# Designing a minibinder for a DUF4176 protein

The target is a DUF4176 domain-containing protein from Allobaculum stercoricanis.

Target sequence: MKDFLPLGTIVTLKGGSKRVMIVGRLQQETNNQMIYDYSAVCWPEGMIDSKQVYLFNHEDLAMIWFIGYQDQEEFEVRASLERECSKLNRQSTSL

Starting binder: SKLTPKEVVEAHKKNTIKSKELMLKSKKNYLKEQKEIMKKEGLSDEEIQERTAELNEEASKAIEESHAAFLEALRQAEEKANQ

Predicted complex (target, then binder):
């Protein structure tokens, strides 16, 4: 079961050194039906252009530099995301 | 649905421990990966040791700062639950 990182988390991806900040979770790419665990923007530059985002999965992470803010609202949303992720994985596996 | 104040405190306790473990594991794996990259690029043993020490210090500081923030969030949640 995937344990999603909170928004605002700063990571480096495998094969690179640039830091990115997570701004979305369980994200569908606009032009296809691919669903990724995360969307992120460059750190510290942020979103300069709405089309310049990184899409990746939890297994693509190399280093976690900072874990974002977590409170009651975040815990509740995270639980919902984990349930939806489990639902999608069962559907994908059955096909 | 909505968590009770005690459940929020427990979530903070669990996440404080889990988050530090995740960050430490990621640091360990990251340093290993960076050492291999430096070896393939032909850096000397002295350069690798120096660069690894710098990366370790930076990553350790980031982890400690995040941990302190988790502990403060936990303290605030405990205070709120006791009101």
């Amino acid at each position: 079961m995937k344990d999603f990182l909170p928004l605002g988390t700063i990571v480096t991806l495998k094969g690179g050194s640039k830091r990115v900040m997570i701004v979305g979770r369980l994200q569908q790419e606009t032009n296809n039906q691919m669903i990724y665990d995360y969307s992120a923007v460059c750190w510290p530059e942020g979103m300069i252009d709405s089309k310049q985002v990184y899409l990746f999965n939890h297994e693509d992470l190399a280093m976690i530099w900072f874990i974002g803010y977590q409170d009651q609202e975040e815990f509740e949303v995270r639980a919902s995301l984990e349930r939806e992720c489990s639902k999608l994985n069962r559907q994908s596996t059955s096909l | 649905s909505k968590l009770t104040p005690k459940e929020v405190v427990e979530a903070h306790k669990k996440n404080t421990i889990k988050s530090k473990e995740l960050m430490l594991k990621s640091k360990k794996n990251y340093l290993k990966e960076q050492k291999e990259i430096m070896k393939k690029e032909g850096l000397s043993d002295e350069e690798i040791q120096e660069r690894t020490a710098e990366l370790n210090e930076e990553a350790s500081k980031a982890i400690e700062e995040s941990h302190a923030a988790f502990l403060e969030a936990l303290r605030q949640a405990e205070e709120k639950a006791n009101q």

Every structure and binding outcome here is computed, and none has been measured.

## Around the target's Trp65 and Phe75

The first step is S66L, and the variant is predicted to perform on par with the parent sequence, here the starting binder. Ser66, in the binder's second helix, only grazes the target's Trp65, Phe66 and Ile67. Leucine rests against the latter two, but the binder's Ala62 loses touch with Trp65, perhaps offsetting the gain. The swap is not kept.

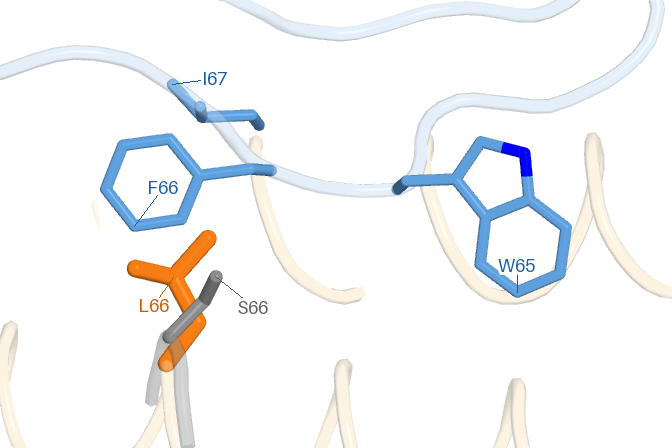
S66L beside the target's Trp65, Phe66 and Ile67, with the old side chain gray, the new one orange and target residues blue. These views use one predicted model apiece and draw its polar contacts as dashes; the text goes by what most predictions agree on, which may be fewer bonds.

Introduced into the binder, L3Y leaves the predicted affinity conserved. Leu3, in the N-terminal loop, lies against the target's Phe75 and Glu76 and hydrogen-bonds through its backbone to Gln72 and Glu76. Tyrosine covers all three residues but loses those bonds, apparently an even trade. Leucine stays.

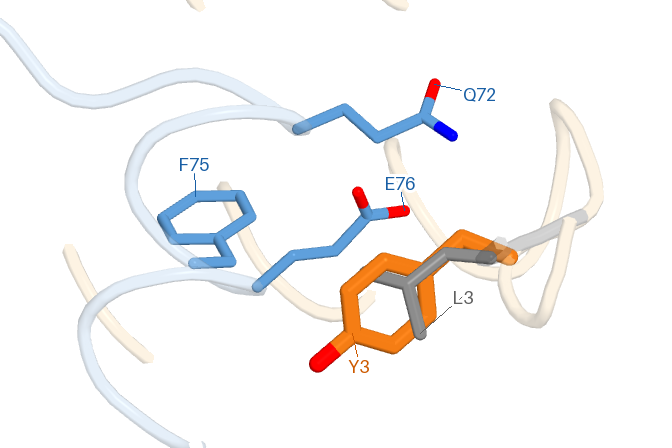
L3Y with the target's Gln72, Phe75 and Glu76.

For modelled binding, the combination of S1A, K27I and A59S is severely detrimental and is dropped. Binder position 1 remains peripheral, and Ile27 meets the target's Met63 as lysine did. Ala59, however, sits against Met63 and Trp65, whereas serine only brushes Met63, and the binder's Ala62 also leaves Trp65. A hydroxyl may suit this nonpolar patch poorly, though no swap is isolated.

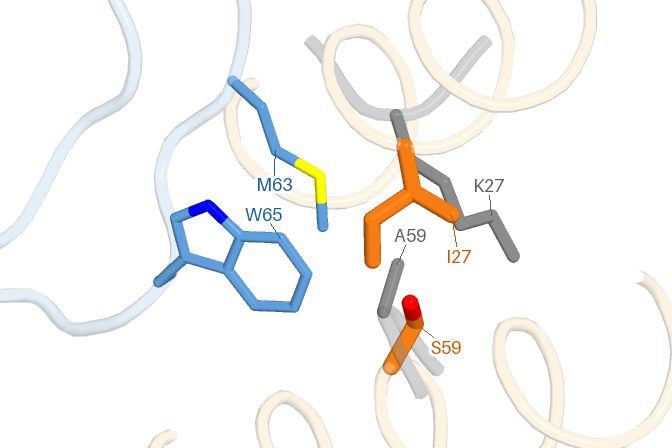
A59S and K27I near the target's Met63 and Trp65.

Once A69R is made, the predicted interaction is strengthened. Ala69, in the second helix, makes no lasting contact with the target. Arginine reaches across to lie on the target's Phe66 and hydrogen-bond to the backbone of Ile67. Its long chain and terminal hydrogen-bond donors plausibly suit an aromatic ring beside exposed backbone. This variant becomes the parent sequence.

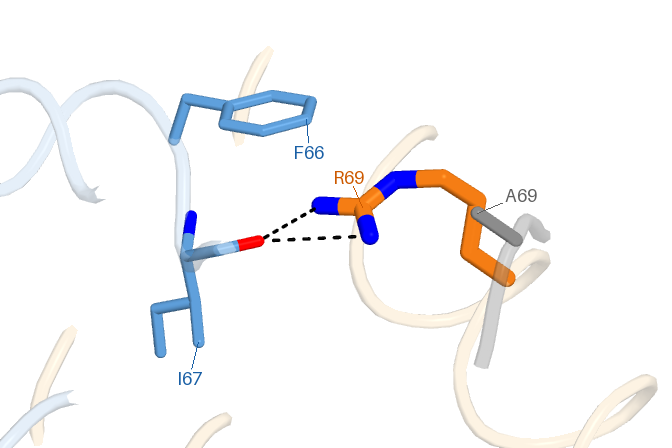
A69R with the target's Phe66 and Ile67.

## Along the binder's first helix

After V8L, Y30M and E33A, the binder is predicted to bind far more loosely. In the parent sequence, Val8 touches the target's Gln72, Tyr30 spans its Ala62, Met63 and Trp65, and Glu33 hydrogen-bonds to the backbone of its Gly15. The variant cannot be placed reliably on the target, so its contacts are unknown and no single swap can be blamed. All three are discarded.

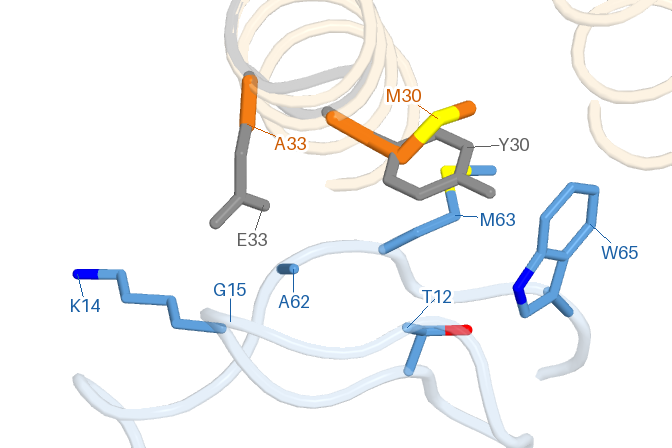
Y30M and E33A laid onto the earlier design's pose, near the target's Thr12, Lys14, Gly15, Ala62, Met63 and Trp65.

Carrying H12V, the modelled complex appears much less stable than that of the parent sequence. The binder's His12 lies against Phe75 on the target's helix, and the shorter valine probably cannot reach it. Farther away, the binder's Arg69 loses its hydrogen bond to Ile67, while Met23 gains contact with the target's Trp65. This lone swap suggests that the ring contact helps seat the whole binder, and histidine is retained.

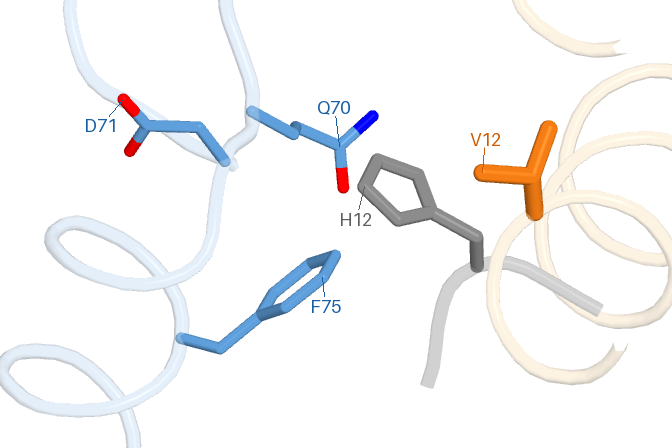
H12V near the target's Gln70, Asp71 and Phe75.

Against the target, the variant with Y30H, S66V and F70Y is predicted to perform far worse than the parent sequence. His30 keeps only Met63 of the target patch that tyrosine covered, and the binder's Glu33 loses its bond to Gly15. Val66 meets the target's Phe66, while Tyr70 keeps Ile67, adds Gln70 and hydrogen-bonds to the Gly68 backbone. Losing the broad tyrosine at position 30 may outweigh these gains, but the effects cannot be separated. None is kept.

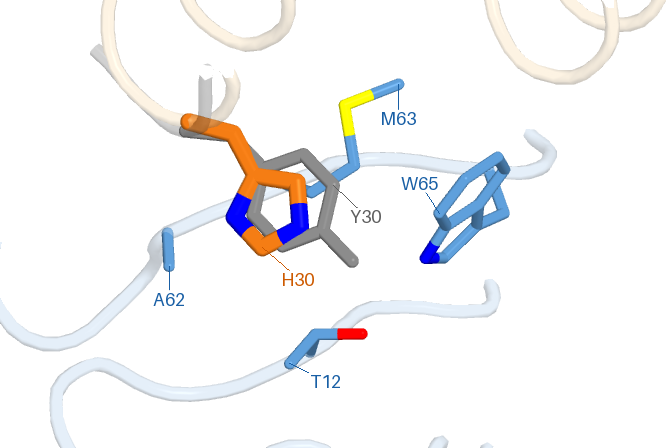
Y30H with the target's Thr12, Ala62, Met63 and Trp65.

Introduced together, A11V, E33Q and A62S compromise the predicted affinity and are set aside. Val11 touches the target's Phe75 as alanine did. Gln33 only skims Gly15, without glutamate's backbone hydrogen bond, and Ser62 exchanges nonpolar contact with the target's Trp65 for a bond to its backbone. Either polar change could contribute to the decline.

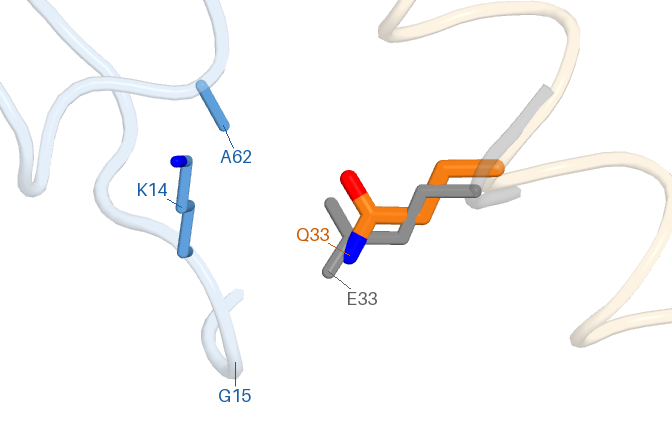
E33Q near the target's Lys14, Gly15 and Ala62.

## The target's strands and the interface edges

For predicted binding, A59L is detrimental. Leucine touches the target's Met63 and Trp65, just as alanine does, but the binder's Tyr30 and Ala62 both lose contact with Trp65. The larger side chain seems to crowd its neighbours off the tryptophan, so added hydrophobic bulk gives a poorer fit. Alanine stays.

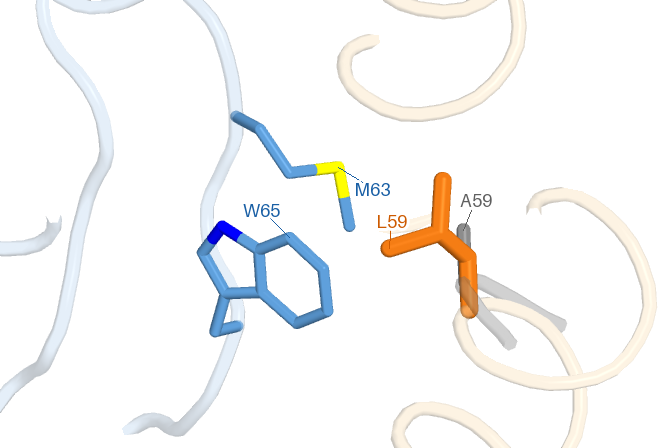
A59L against the target's Met63 and Trp65.

Once S1G, S26A and R69E are made, the modelled interaction is badly undermined. Binder position 1 has little contact either way. Ser26, in the first helix, touches the target's Met63 and hydrogen-bonds to the Ile64 backbone, a bond alanine's side chain cannot make. Glu69 only grazes Phe66 and lacks arginine's bond to the Ile67 backbone. Removing these backbone anchors is a likely cause, though their shares are unknown. The parent sequence stands.

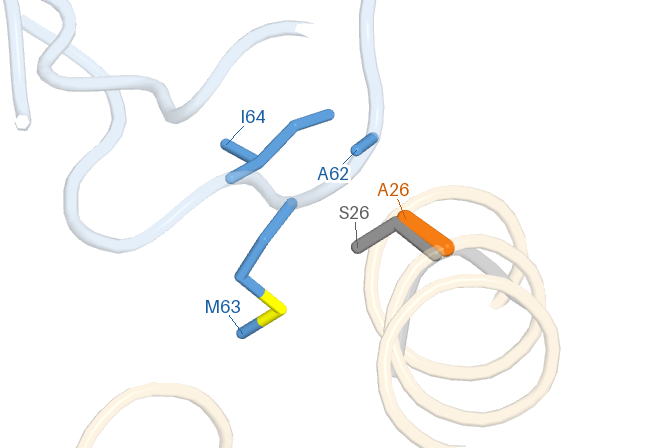
S26A beside the target's Ala62, Met63 and Ile64.

After S1N, the binder is expected to bind as before. Serine and asparagine alike make only glancing contact with the target's Glu76 and Arg83, so this terminal position probably contributes little. The swap is not carried forward.

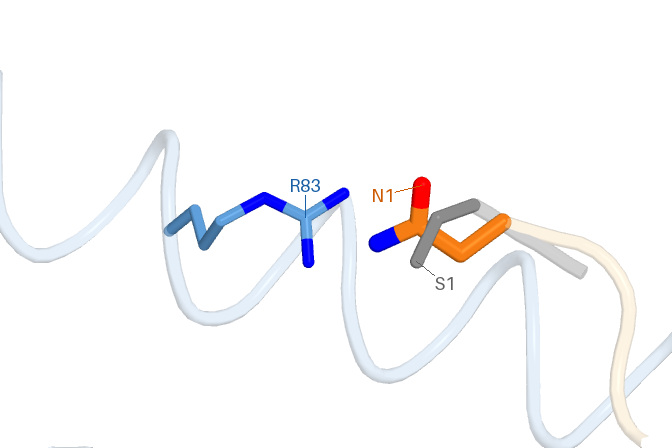
S1N near the target's Arg83.

Carrying K2H, N15T and L22M, the predicted complex appears as stable as that of the parent sequence. Binder position 2 stays at the fringe. Thr15 gives up asparagine's hydrogen bond to the target's Arg78 but bonds to Gln70 and touches Phe75, while Met22 has weaker contact with the target's Ile64 than leucine had. Gains and losses may cancel, and the parent sequence is unchanged.

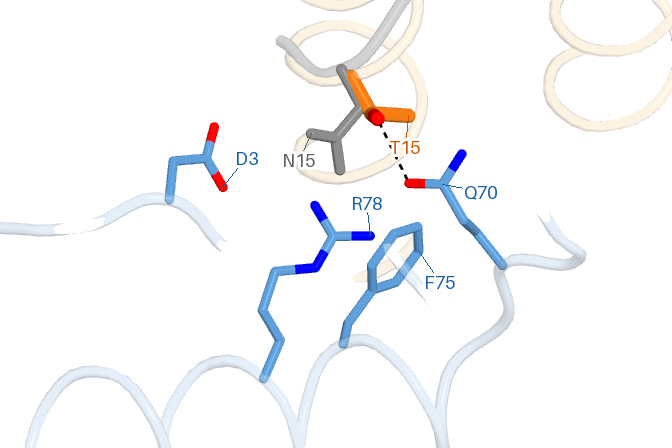
N15T among the target's Asp3, Gln70, Phe75 and Arg78.

Against the target, the A59F variant is predicted to perform far worse than the parent sequence and is rejected. Like leucine, phenylalanine reaches the target's Met63 and Trp65 at the expense of the contacts that the binder's Tyr30 and Ala62 make with Trp65. The contacts alone do not explain the heavier penalty, but a bigger, rigid ring is presumably harder to fit into a tight space.

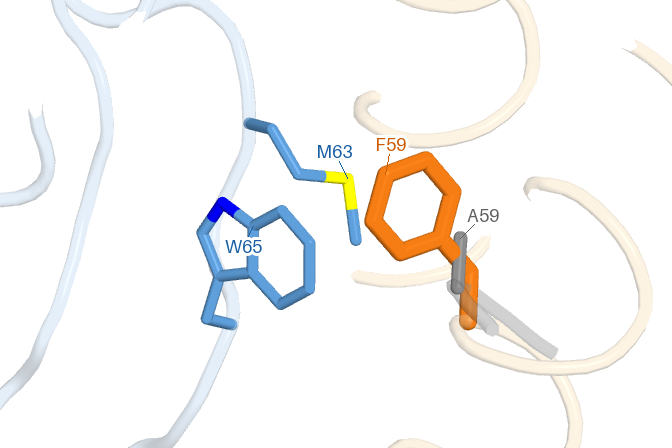
A59F against the target's Met63 and Trp65.

Introduced into the binder, E33V compromises the predicted affinity. Glu33 reaches from the first helix to the backbone of Gly15 in a target loop, whereas valine makes no persistent contact. A short, nonpolar side chain appears to offer this polar edge nothing in exchange for the lost hydrogen bond. Glutamate is kept.

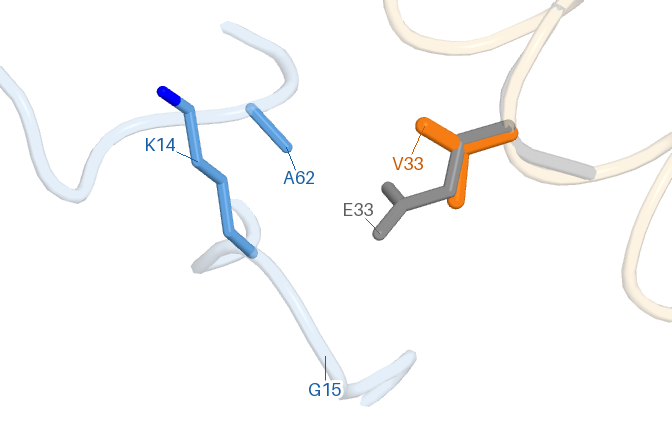
E33V near the target's Lys14, Gly15 and Ala62.

## The helix faces opposite Ile64, Ile67 and Phe75 of the target

For predicted binding, the combination of A11L, I17V and S19L is beneficial. All three lie in the first helix. Leu11 keeps alanine's contact with the target's Phe75, and position 17 stays clear of the target. Ser19 hardly reaches the target's Ile67, but leucine settles against it. That hydrophobic pairing is a plausible source of the gain, although it is not tested alone. The binder's Lys18 also comes near the target's Arg78, a potentially repulsive pairing. This variant becomes the parent sequence.

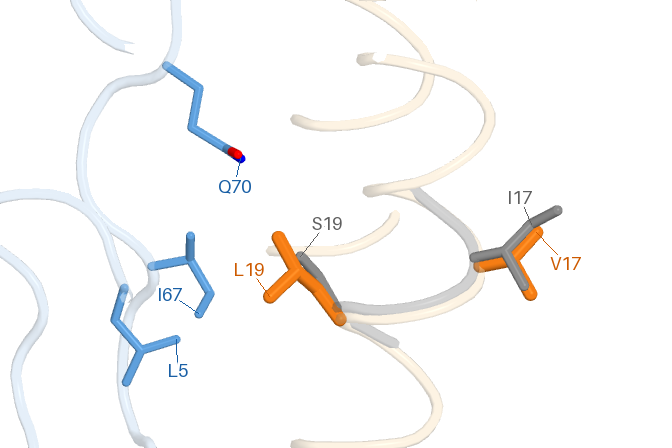
S19L and I17V with the target's Leu5, Gln70 and Ile67.

Once L22F, E58R and A62G are made, the predicted interaction is greatly undermined. Phe22 adds the target's Leu61 to leucine's contact with Ile64. Arg58 loses glutamate's contact with the target's Trp65 and brings positive charge near its Arg19, while Gly62 lacks the methyl group that met Trp65. The binder shifts, and its Leu3 leaves Phe75 and Glu76, although new contacts form nearby. Repulsion and a less covered tryptophan may both contribute. The swaps are dropped.

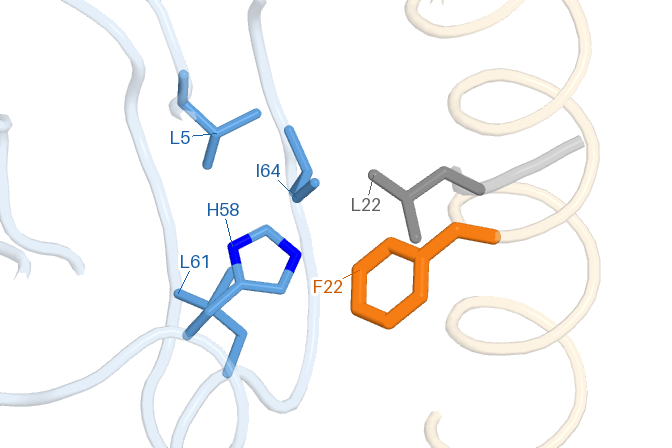
L22F among the target's Leu5, His58, Leu61 and Ile64.

After L11A, E33T and I37K, the binder is expected to bind as before, and the parent sequence is retained. Ala11 still touches the target's Phe75, hinting that leucine is not essential there. Thr33 loses glutamate's contacts with the target's Lys14 and Gly15, Lys37 lacks isoleucine's slight touch on Gly15, and the binder's Ala59 leaves Met63. The contacts do not explain why these losses are tolerated when E33V was not, so the Gly15 bond cannot be called indispensable.

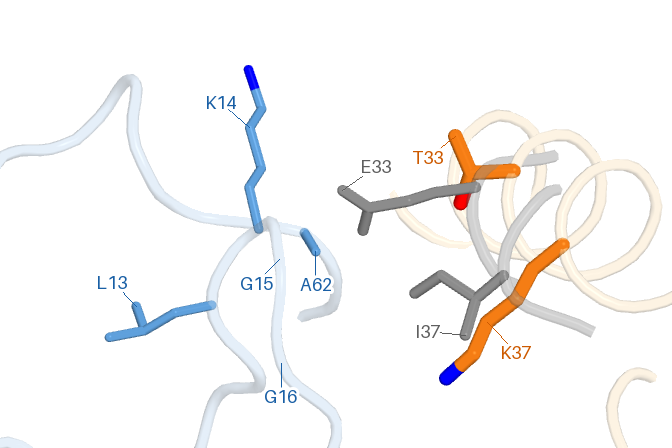
E33T and I37K near the target's Leu13, Lys14, Gly15, Gly16 and Ala62.

## What the target asks of a binder

The best design carries A11L, I17V, S19L and A69R. It has a confidently modelled interface and is predicted to bind far better than the starting binder.

Final binder: SKLTPKEVVELHKKNTVKLKELMLKSKKNYLKEQKEIMKKEGLSDEEIQERTAELNEEASKAIEESHARFLEALRQAEEKANQ

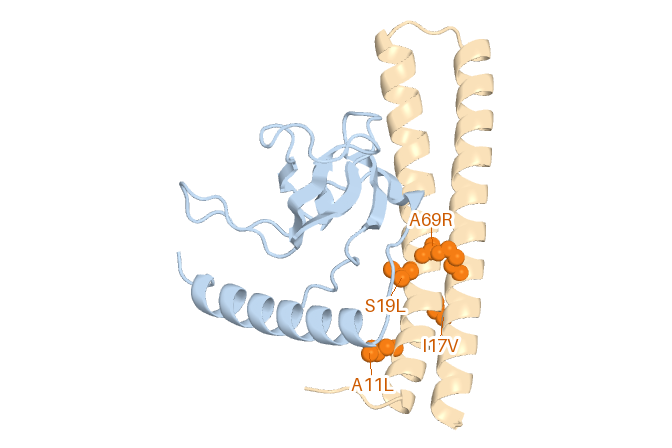
The final complex, with the target pale blue, the binder pale orange and side chains that differ from the start as orange spheres.

The predictions favor close, mostly nonpolar coverage of the target's Met63 to Ile67. On the binder, this means small alanines at 59 and 62 beside a broad Tyr30, with Leu19, Leu22, Met23 and Phe70 against the target's two isoleucines. At the target's Phe75, they favor the ring of His12, supported by Leu3 and Val8, while position 11 accepts alanine or leucine.

They also favor side chains that hydrogen-bond to the target's backbone: Arg69 to Ile67, Ser26 to Ile64 and, less consistently, Glu33 to Gly15. The evidence for Ser26, Tyr30 and Ala62 comes only from combined swaps, and the other nonpolar contacts are largely read from the model.

The clearest things to avoid are bulk at binder position 59 and valine at 12 or 33. Positive charge at 58, near the target's Arg19, is also suspect. Extra contact alone, as with Tyr3 or Leu66, brings no predicted gain when it costs existing interactions.